Mutating a nanobody against the head-to-tail stopper

Target, the head-to-tail stopper: MDPQKFRKKPLVIEAMRFTGSMNSAEQIAAWCGGRADFDPKPSDPTDANVSIAIPTLEGTMRASCGDYVIRGVQGEFYPCKPDIFEATYEAAD

Starting nanobody (numbered sequentially, not by an antibody scheme): EVQLLESGGGLVQPGGSLRLSCAASGFTSDYDVMSWVRQAPGKGPEWVSGISEYSGRTYYADSVKGRFTISRDNSKNTLYLQMNSLRAEDTAVYYCARYTRTSSGKFKYYRGQGTLVTVSS

Computed backbone of the complex, before any changes:
Amino acid sequence: MDPQKFRKKPLVIEAMRFTGSMNSAEQIAAWCGGRADFDPKPSDPTDANVSIAIPTLEGTMRASCGDYVIRGVQGEFYPCKPDIFEATYEAAD
Amino acid sequence: EVQLLESGGGLVQPGGSLRLSCAASGFTSDYDVMSWVRQAPGKGPEWVSGISEYSGRTYYADSVKGRFTISRDNSKNTLYLQMNSLRAEDTAVYYCARYTRTSSGKFKYYRGQGTLVTVSS
Repeated sequence: MDPQKFRKKPLVIEAMRFTGSMNSAEQIAAWCGGRADFDPKPSDPTDANVSIAIPTLEGTMRASCGDYVIRGVQGEFYPCKPDIFEATYEAAD
Repeated sequence: EVQLLESGGGLVQPGGSLRLSCAASGFTSDYDVMSWVRQAPGKGPEWVSGISEYSGRTYYADSVKGRFTISRDNSKNTLYLQMNSLRAEDTAVYYCARYTRTSSGKFKYYRGQGTLVTVSS
């Protein structure tokens, strides 16, 4: 049995790029209904992790610095790695 | 250049209260988070609390949650830490700190000279 080939319908989606700042995280969280988290590293408070908690049907997913947050065709939000996003999407009019 | 000056430290009995202030001055870019960091004698630095400059949302270490309140006066570029129900374990030098994002996505850390808080009976 061989896999069948399919082509994805050409749909326009919305996305925001998470630049890694708390400002960026909070704006994206407001848009997607998630939460921006600020986590100083336990052993080095001079460094901190910033991430976005995104509610999905399969649980909470997290966006890291550089990720895109996508609103899918059913209105669902999810994170996408930047190299994957840039390989699969282009700007729309 | 950025300058941070902490004040309000001192000697207080357990269960007492203190309010720390941090005056910021100098040319600055946008900041993501302002924080309080403390360092007890003979120990490494410990992050205490932070406030987002965009939303004003506040964050606390578990060790101080419910006892400390961070706040900011938007018009004066001044950060505060209200410390209630103080314990001996809170004895430390308290630093006001700024985190600013670098082009690599990491935060660059700046702090003042600190203000000493001693909690002792």

All structures and binding effects here were computed rather than measured, and the predictions may be mistaken.

Round 1 introduced Tyr31Phe/Val33Ala, and predicted affinity decreased as a result. In the binder's CDR1, Val33 had rested against target Met22 and Phe38, while Tyr31 had no consistent partner. The variant could not be placed reliably, so its contacts were unknown, but alanine may have been too small to cover that hydrophobic pair. The starting design remained the current lead.

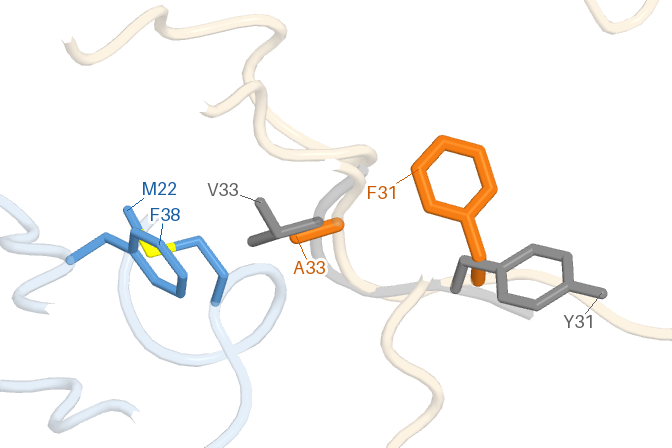
Tyr31Phe/Val33Ala laid onto the earlier pose near target Met22 and Phe38, with old side chains gray, new ones orange and target residues blue. In every panel, a dashed line is a polar contact in that particular model; a bond that most other predictions lack is treated as absent in the text.

In round 2, Ser52Met/Ser55Asn appeared to compromise predicted binding. Both CDR2 serines had hydrogen-bonded to target Glu26, and no dependable binding mode emerged without them. Small hydroxyl groups suit a carboxylate, whereas methionine offers no equivalent donor and asparagine holds its donor farther out. The pair was dropped.

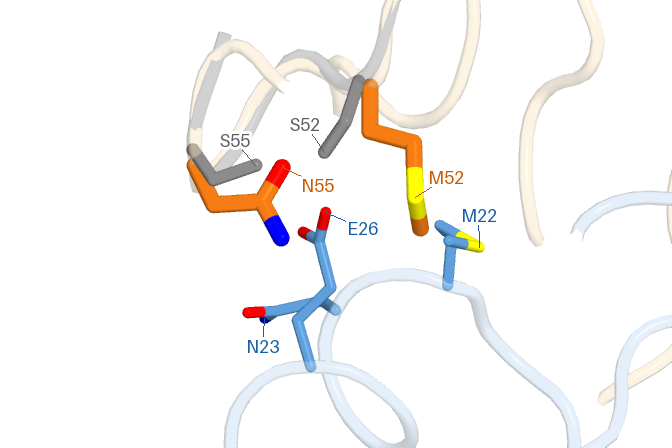
Ser52Met/Ser55Asn laid onto the earlier pose, beside target Met22, Asn23 and Glu26.

Round 3 tested Tyr54Gln/Arg57Trp, and the predicted outcome was a loss of affinity. In CDR2, Tyr54 had lain along the target helix at Asn23, Glu26 and Gln27. Arg57 had bonded to the backbone of target Ala36, despite sitting against the like charge of target Arg35. The new pose was uncertain, leaving the lost ring and the added bulk as possible causes. Neither mutation was kept.

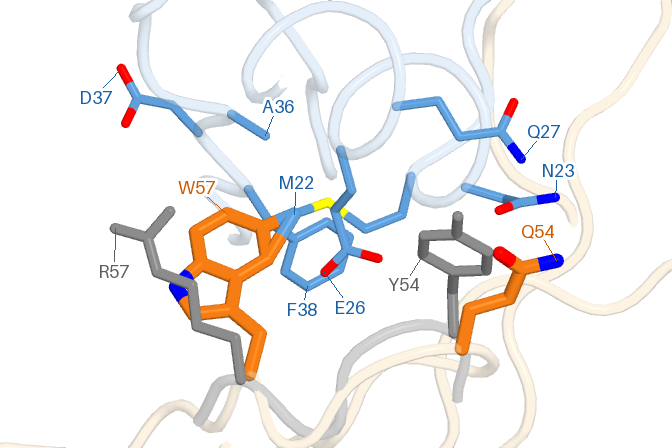
Tyr54Gln/Arg57Trp with target Asn23, Glu26, Gln27 and Ala36.

With Arg101Asn/Tyr109Phe in round 4, the binder's modelled hold on the target tightened. In CDR3, Asn101 stayed against target Ser21 and bonded to the target backbone at Gly20, where arginine had used Thr19. Phe109 still met target Thr46, suggesting that this contact needed no hydroxyl. Elsewhere, binder Tyr54 and Tyr59 gained hydrogen bonds to target Gln27 and the Ala36 backbone, respectively, while binder Asp32 left target Ser21. Neither mutation could be credited alone, and both entered the current lead.

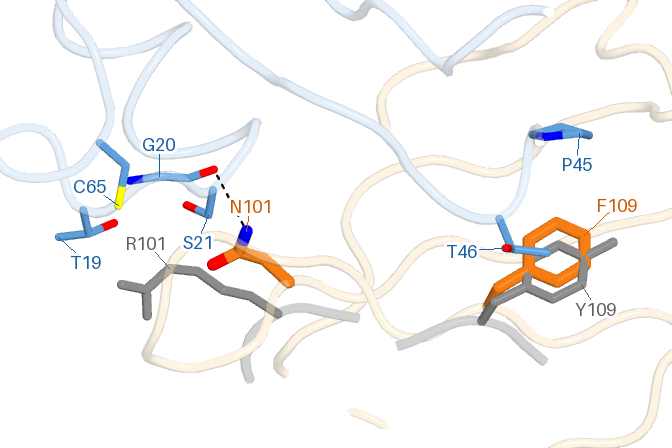
Arg101Asn/Tyr109Phe with target Thr19, Gly20, Ser21 and Thr46.

For round 5, the model suggested that Ser35Leu/Tyr99Leu left affinity about where it was. Tyr99 in CDR3 had covered target Phe38, Pro45 and Ala48 and bonded to that proline's backbone, whereas Leu99 reached only target Phe38. In CDR1, however, Leu35 met target Phe38 and Pro45, where serine had only grazed the former. One leucine may have filled space vacated by the other. The current lead was retained.

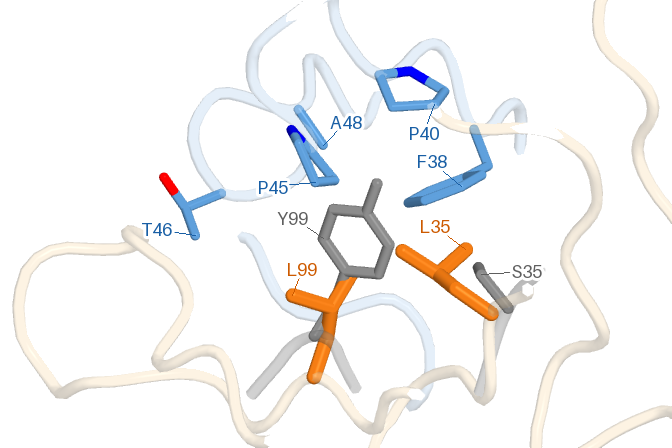
Ser35Leu/Tyr99Leu with target Phe38, Pro45 and Ala48.

According to the prediction for round 6, Val33Ile/Phe107Gly made the binder worse at holding the target. Ile33 kept valine's partners, target Met22 and Phe38. In CDR3, glycine gave up the contacts that Phe107 had made with target Phe38, Ala48 and Val50. Losing that nonpolar cover seemed the likelier cause, although the larger isoleucine may have contributed. Both were set aside.

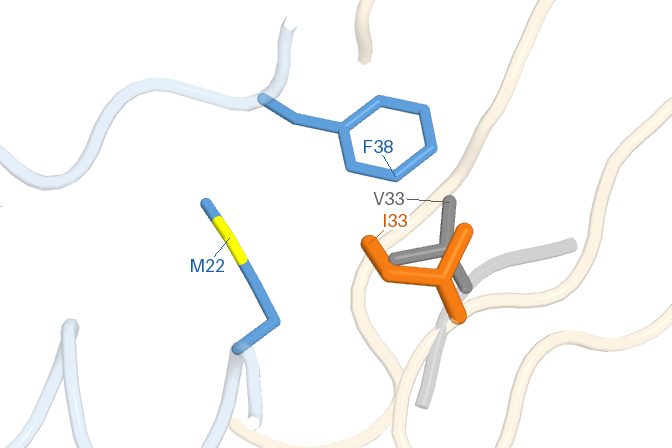
Val33Ile with target Met22 and Phe38.

As a result of Tyr99Ser/Phe109Leu in round 7, computed affinity decreased. Leu109 still touched target Thr46, but Ser99 kept neither tyrosine's packing against target Phe38, Pro45 and Ala48 nor its bond to the backbone. Serine's hydroxyl presumably sat on too short a side chain to reach. New bonds from binder Asp32 to the target backbone did not make up the difference, and the current lead stood.

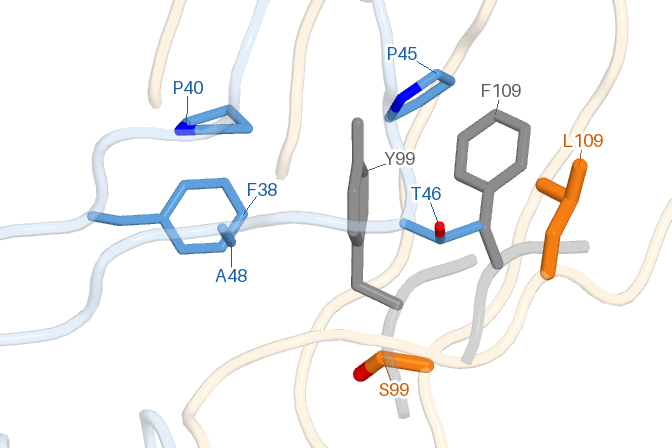
Tyr99Ser/Phe109Leu with target Phe38, Pro45, Thr46 and Ala48.

In round 8, Ser35Lys/Tyr59Arg appeared to compromise predicted binding severely. Tyr59 in CDR2 had covered target Met22 and Phe38 and bonded to the target backbone at Ala36, while binder Ser35 lay at the edge of the same patch. No reliable complex emerged, plausibly because two long, positively charged side chains would be costly to bury there. The variant was discarded.

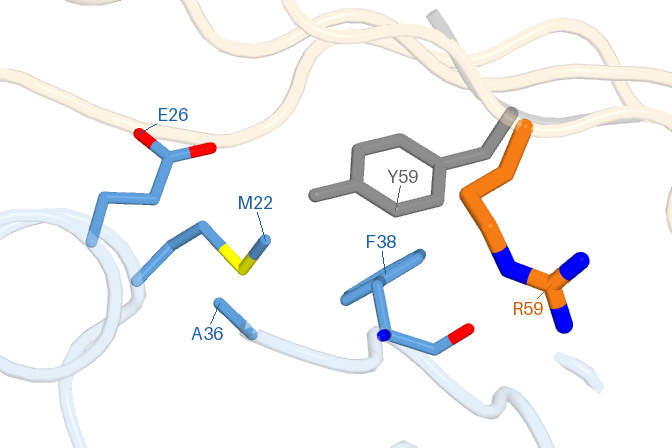
Tyr59Arg laid onto the earlier pose, beside target Met22, Ala36 and Phe38.

Round 9 tested Arg57Gln/Phe107Tyr, and the predicted outcome was essentially no change in affinity. Gln57 shed both the charge repulsion and the packing with target Arg35, and only brushed target Glu26. Tyr107 stayed on target Val50 and exchanged contacts with target Phe38 and Ala48 for hydrogen bonds to the target backbone at Gly20 and Met22. Gains and losses may have cancelled, and neither mutation was carried forward.

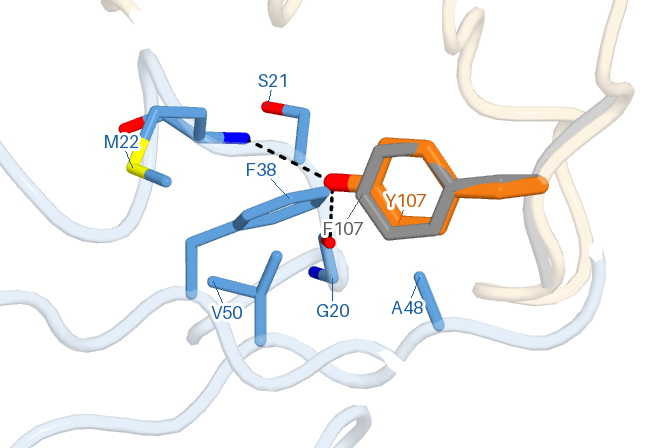
Phe107Tyr with target Gly20, Met22, Phe38, Ala48 and Val50.

With Arg57Phe/Asn101Tyr in round 10, the predicted hold on the target tightened. Tyr101 lay across target Gly20 and Ser21, replacing asparagine's hydrogen bond with broader packing. Glycine leaves a loop's backbone exposed, which can suit a flat ring. Phe57 merely skimmed target Glu26 but removed the positive charge beside target Arg35, and binder Asp32 gained bonds to the target backbone at Met22 and Asn23. Charge relief alone seemed an incomplete explanation, since rounds 3 and 9 had also removed the arginine. This variant became the current lead.

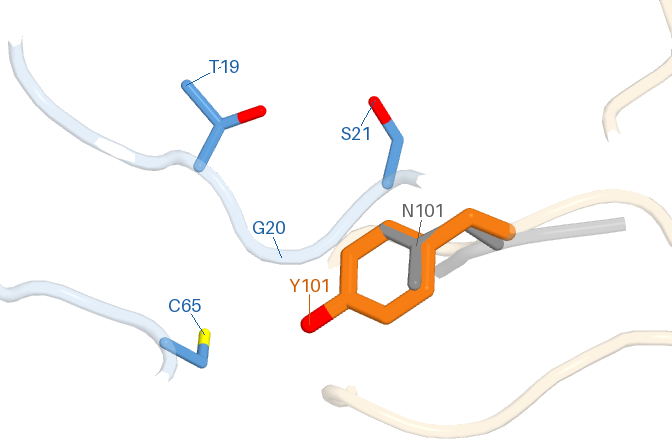
Asn101Tyr with target Thr19, Gly20 and Ser21.

The model suggested that Val33Phe/Ser55Glu, in round 11, left affinity far lower than before. Glu55 lay against target Glu26 without serine's hydrogen bond, putting two probably repelling acids together. Phe33 still met target Met22 and Phe38, but its bulk may have displaced its neighbours, as binder Tyr54 lost target Glu26 and Gln27 and binder Tyr99 lost its packing with target Pro45. The pair was rejected.

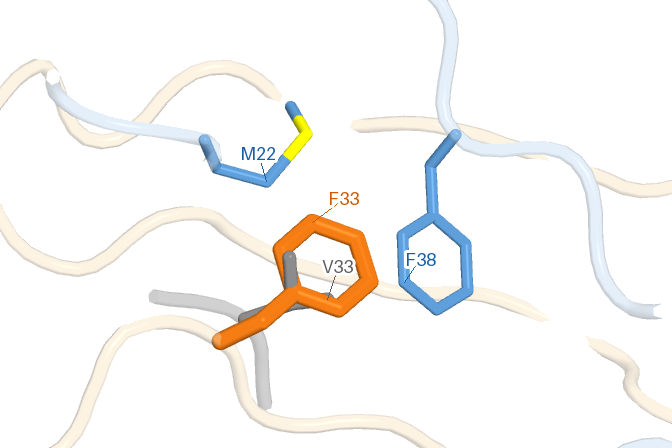
Val33Phe with target Met22 and Phe38.

According to the round 12 prediction, Asp32Tyr/Phe57Tyr made the binder much worse at holding the target. Asp32 in CDR1 had bonded to the backbone of target Met22 and Asn23 at the start of a helix, where free amide groups typically welcome a carboxylate. Tyrosine would be a poor substitute there. Phe57 had made only glancing contact, but without a trustworthy pose the two effects could not be separated. The current lead was unchanged.

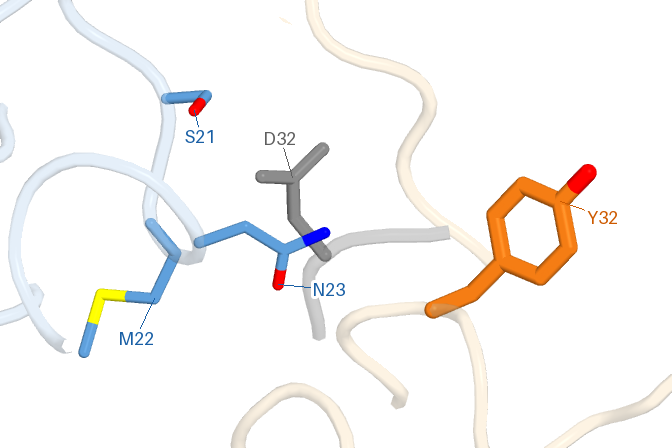
Asp32Tyr laid onto the earlier pose, beside target Ser21, Met22 and Asn23.

As a result of Thr102Ile/Ser104Gly in round 13, predicted affinity increased. Direct contacts did not explain this: neither CDR3 position had engaged the target steadily, and afterwards Gly104 only grazed target Cys65. Glycine's flexibility may have let the loop settle differently. In CDR2, the Ser55 backbone and the Phe57 ring gained contacts with target Glu26, and Tyr59 settled against target Ala36. Meanwhile, binder Asp32 lost its bond to target Asn23 and binder Phe107 left target Phe38. Both mutations joined the current lead.

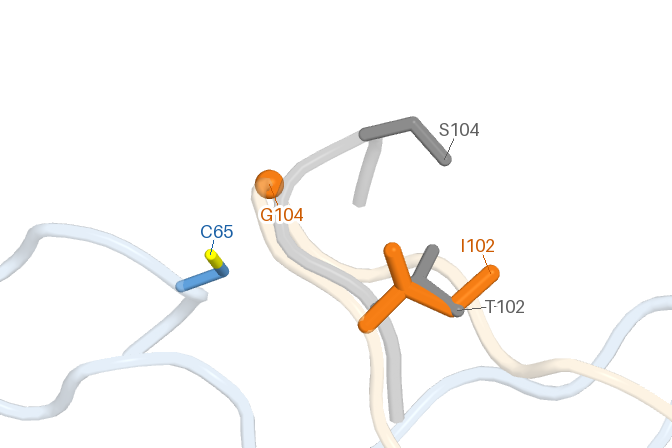
Thr102Ile/Ser104Gly near target Cys65, with the old binder laid onto the new pose.

In round 14, Val33Trp/Phe107Val appeared to compromise modelled binding badly. Val33 had sat against target Met22 and Phe38, and binder Phe107 against target Val50. The variant found no convincing placement and was dropped. Tryptophan may have overfilled the first site while valine fell short of the second.

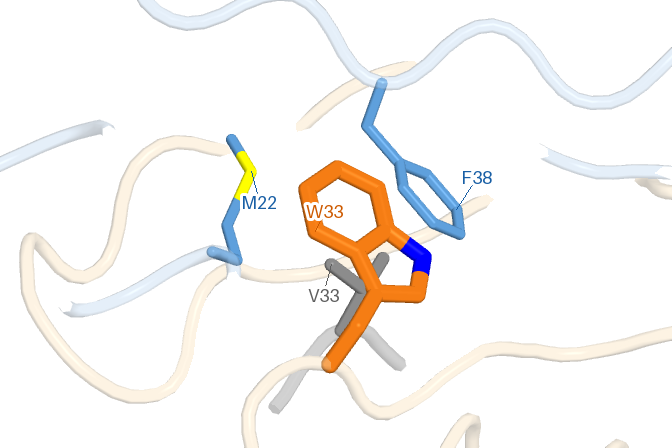
Val33Trp with target Met22 and Phe38.

Round 15 tested Tyr54Ser/Gly105Phe, and the predicted outcome was a large loss of affinity. Ser54 hydrogen-bonded to target Glu26 but surrendered tyrosine's broad contact with the helix, and the binder's Ser55 backbone and Phe57 also disengaged from that glutamate. In CDR3, Phe105 pressed against target Cys65, which glycine had scarcely reached. The new contacts apparently could not replace the old, though losing glycine might also have strained the loop. Neither mutation was retained.

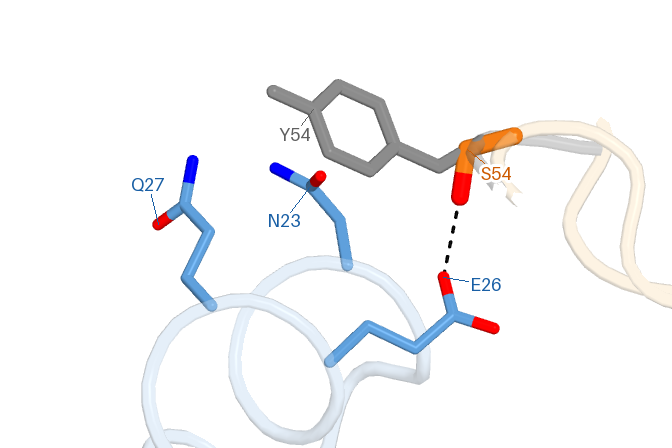
Tyr54Ser with target Asn23, Glu26 and Gln27.

With Tyr31His/Tyr99Asn in round 16, the computed hold on the target loosened sharply. Binder position 31 had no lasting contact before or after. Asn99 preserved the hydrogen bond to the backbone of target Pro45 but lost the packing against target Phe38, Pro45, Thr46 and Ala48. This suggested that the bond could not stand in for nonpolar bulk. The current lead stayed.

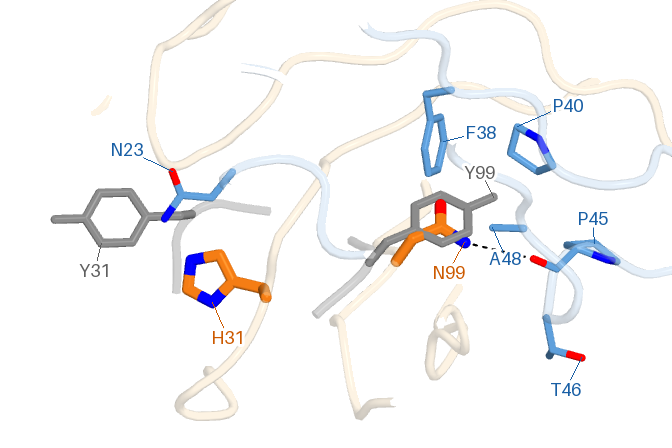
Tyr31His/Tyr99Asn with target Asn23, Phe38, Pro45, Thr46 and Ala48.

For round 17, the model suggested that Tyr99Phe/Tyr101Gly left affinity much lower than before. Phe99 kept most of tyrosine's packing but lost target Ala48 and the bond to target Pro45. In the current lead, Tyr101 had covered target Gly20 and Ser21 and bonded to the target backbone at Thr19, whereas glycine hardly reached that loop. Weakening both CDR3 anchors probably explained the loss, and the pair was discarded.

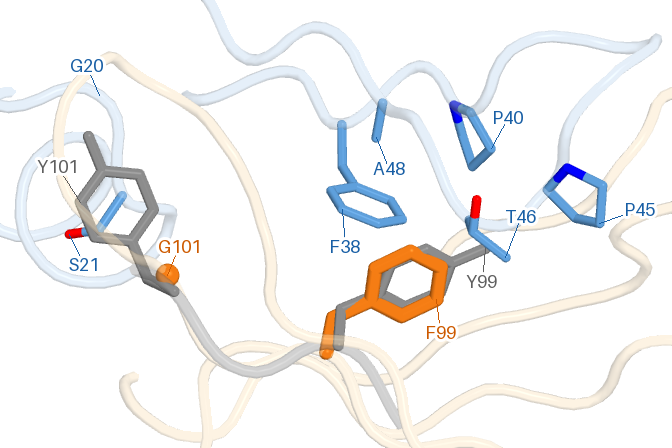
Tyr99Phe/Tyr101Gly with target Gly20, Ser21, Phe38, Pro45 and Ala48.

According to the prediction for round 18, Tyr101Gly/Phe109Leu made the binder far worse at holding the target. Leu109 maintained contact with target Thr46, while Gly101 again all but abandoned the target's Thr19 to Ser21 loop. Contacts gained elsewhere, including a salt bridge from binder Lys106 to target Asp47, did not compensate. The repeat pointed to Tyr101, although Leu109 had also appeared in a losing pair. Neither mutation was adopted.

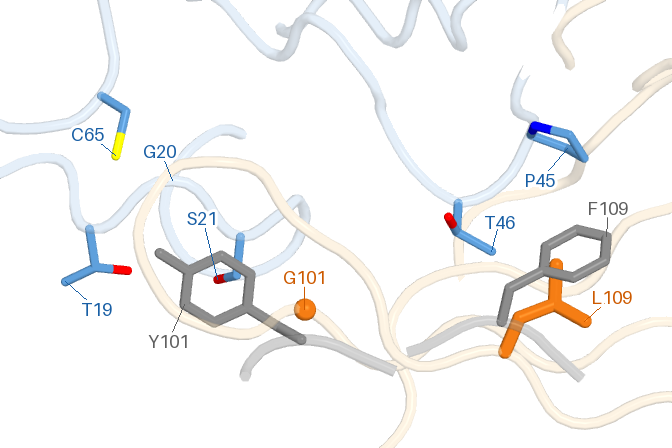
Tyr101Gly/Phe109Leu with target Thr19, Gly20, Ser21 and Thr46.

As a result of Val33Trp/Gly56Gln in round 19, predicted affinity fell steeply. Gly56 in CDR2 had only brushed target Glu26, while binder Val33 had fitted against target Met22 and Phe38. As with the earlier tryptophan at this position, no credible pose emerged, which was consistent with crowding, though replacing a loop glycine could also have mattered. The current lead was kept.

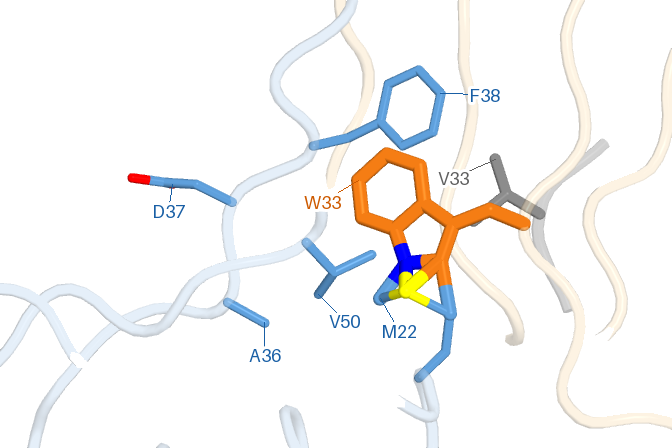
Val33Trp with target Met22, Ala36, Phe38 and Val50.

The best design was the one from round 13, predicted to bind far better than the start. It carried Arg57Phe/Arg101Tyr/Thr102Ile/Ser104Gly/Tyr109Phe, and its interface was modelled with confidence.

Final sequence: EVQLLESGGGLVQPGGSLRLSCAASGFTSDYDVMSWVRQAPGKGPEWVSGISEYSGFTYYADSVKGRFTISRDNSKNTLYLQMNSLRAEDTAVYYCARYTYISGGKFKFYRGQGTLVTVSS

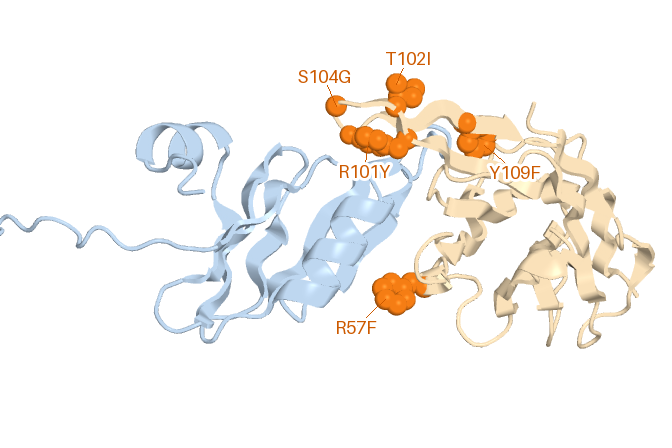
The whole final complex, with the target pale blue, the binder pale orange and the side chains that differ from the start as orange spheres.

Overall, the predictions favored a binder that covered target Met22 and Phe38 with a compact valine at 33 and a tyrosine at 59. They favored nonpolar bulk against target Phe38 and Pro45, supplied by binder Tyr99 alongside framework Val37, Pro45 and Trp47, although paired leucines at 35 and 99 did about as well. At the target helix, they favored small hydrogen-bond donors at binder 52 and 55 for target Glu26, a ring at binder 54 and aspartate at binder 32. Binder Tyr101 over the target's Thr19 to Ser21 loop, and rings at binder 107 and 109 against target Val50 and Thr46, completed the interface. An uncharged Phe57 and the Ile102 and Gly104 pair accompanied gains for less evident reasons.

Because mutations always came in pairs, these single-position preferences remained inferences. The predictions argued against shrinking or enlarging binder Val33, placing an acid beside target Glu26, pushing positive charges onto the hydrophobic patch, or trading the binder's rings at 54, 99, 101 and 107 for small or polar side chains.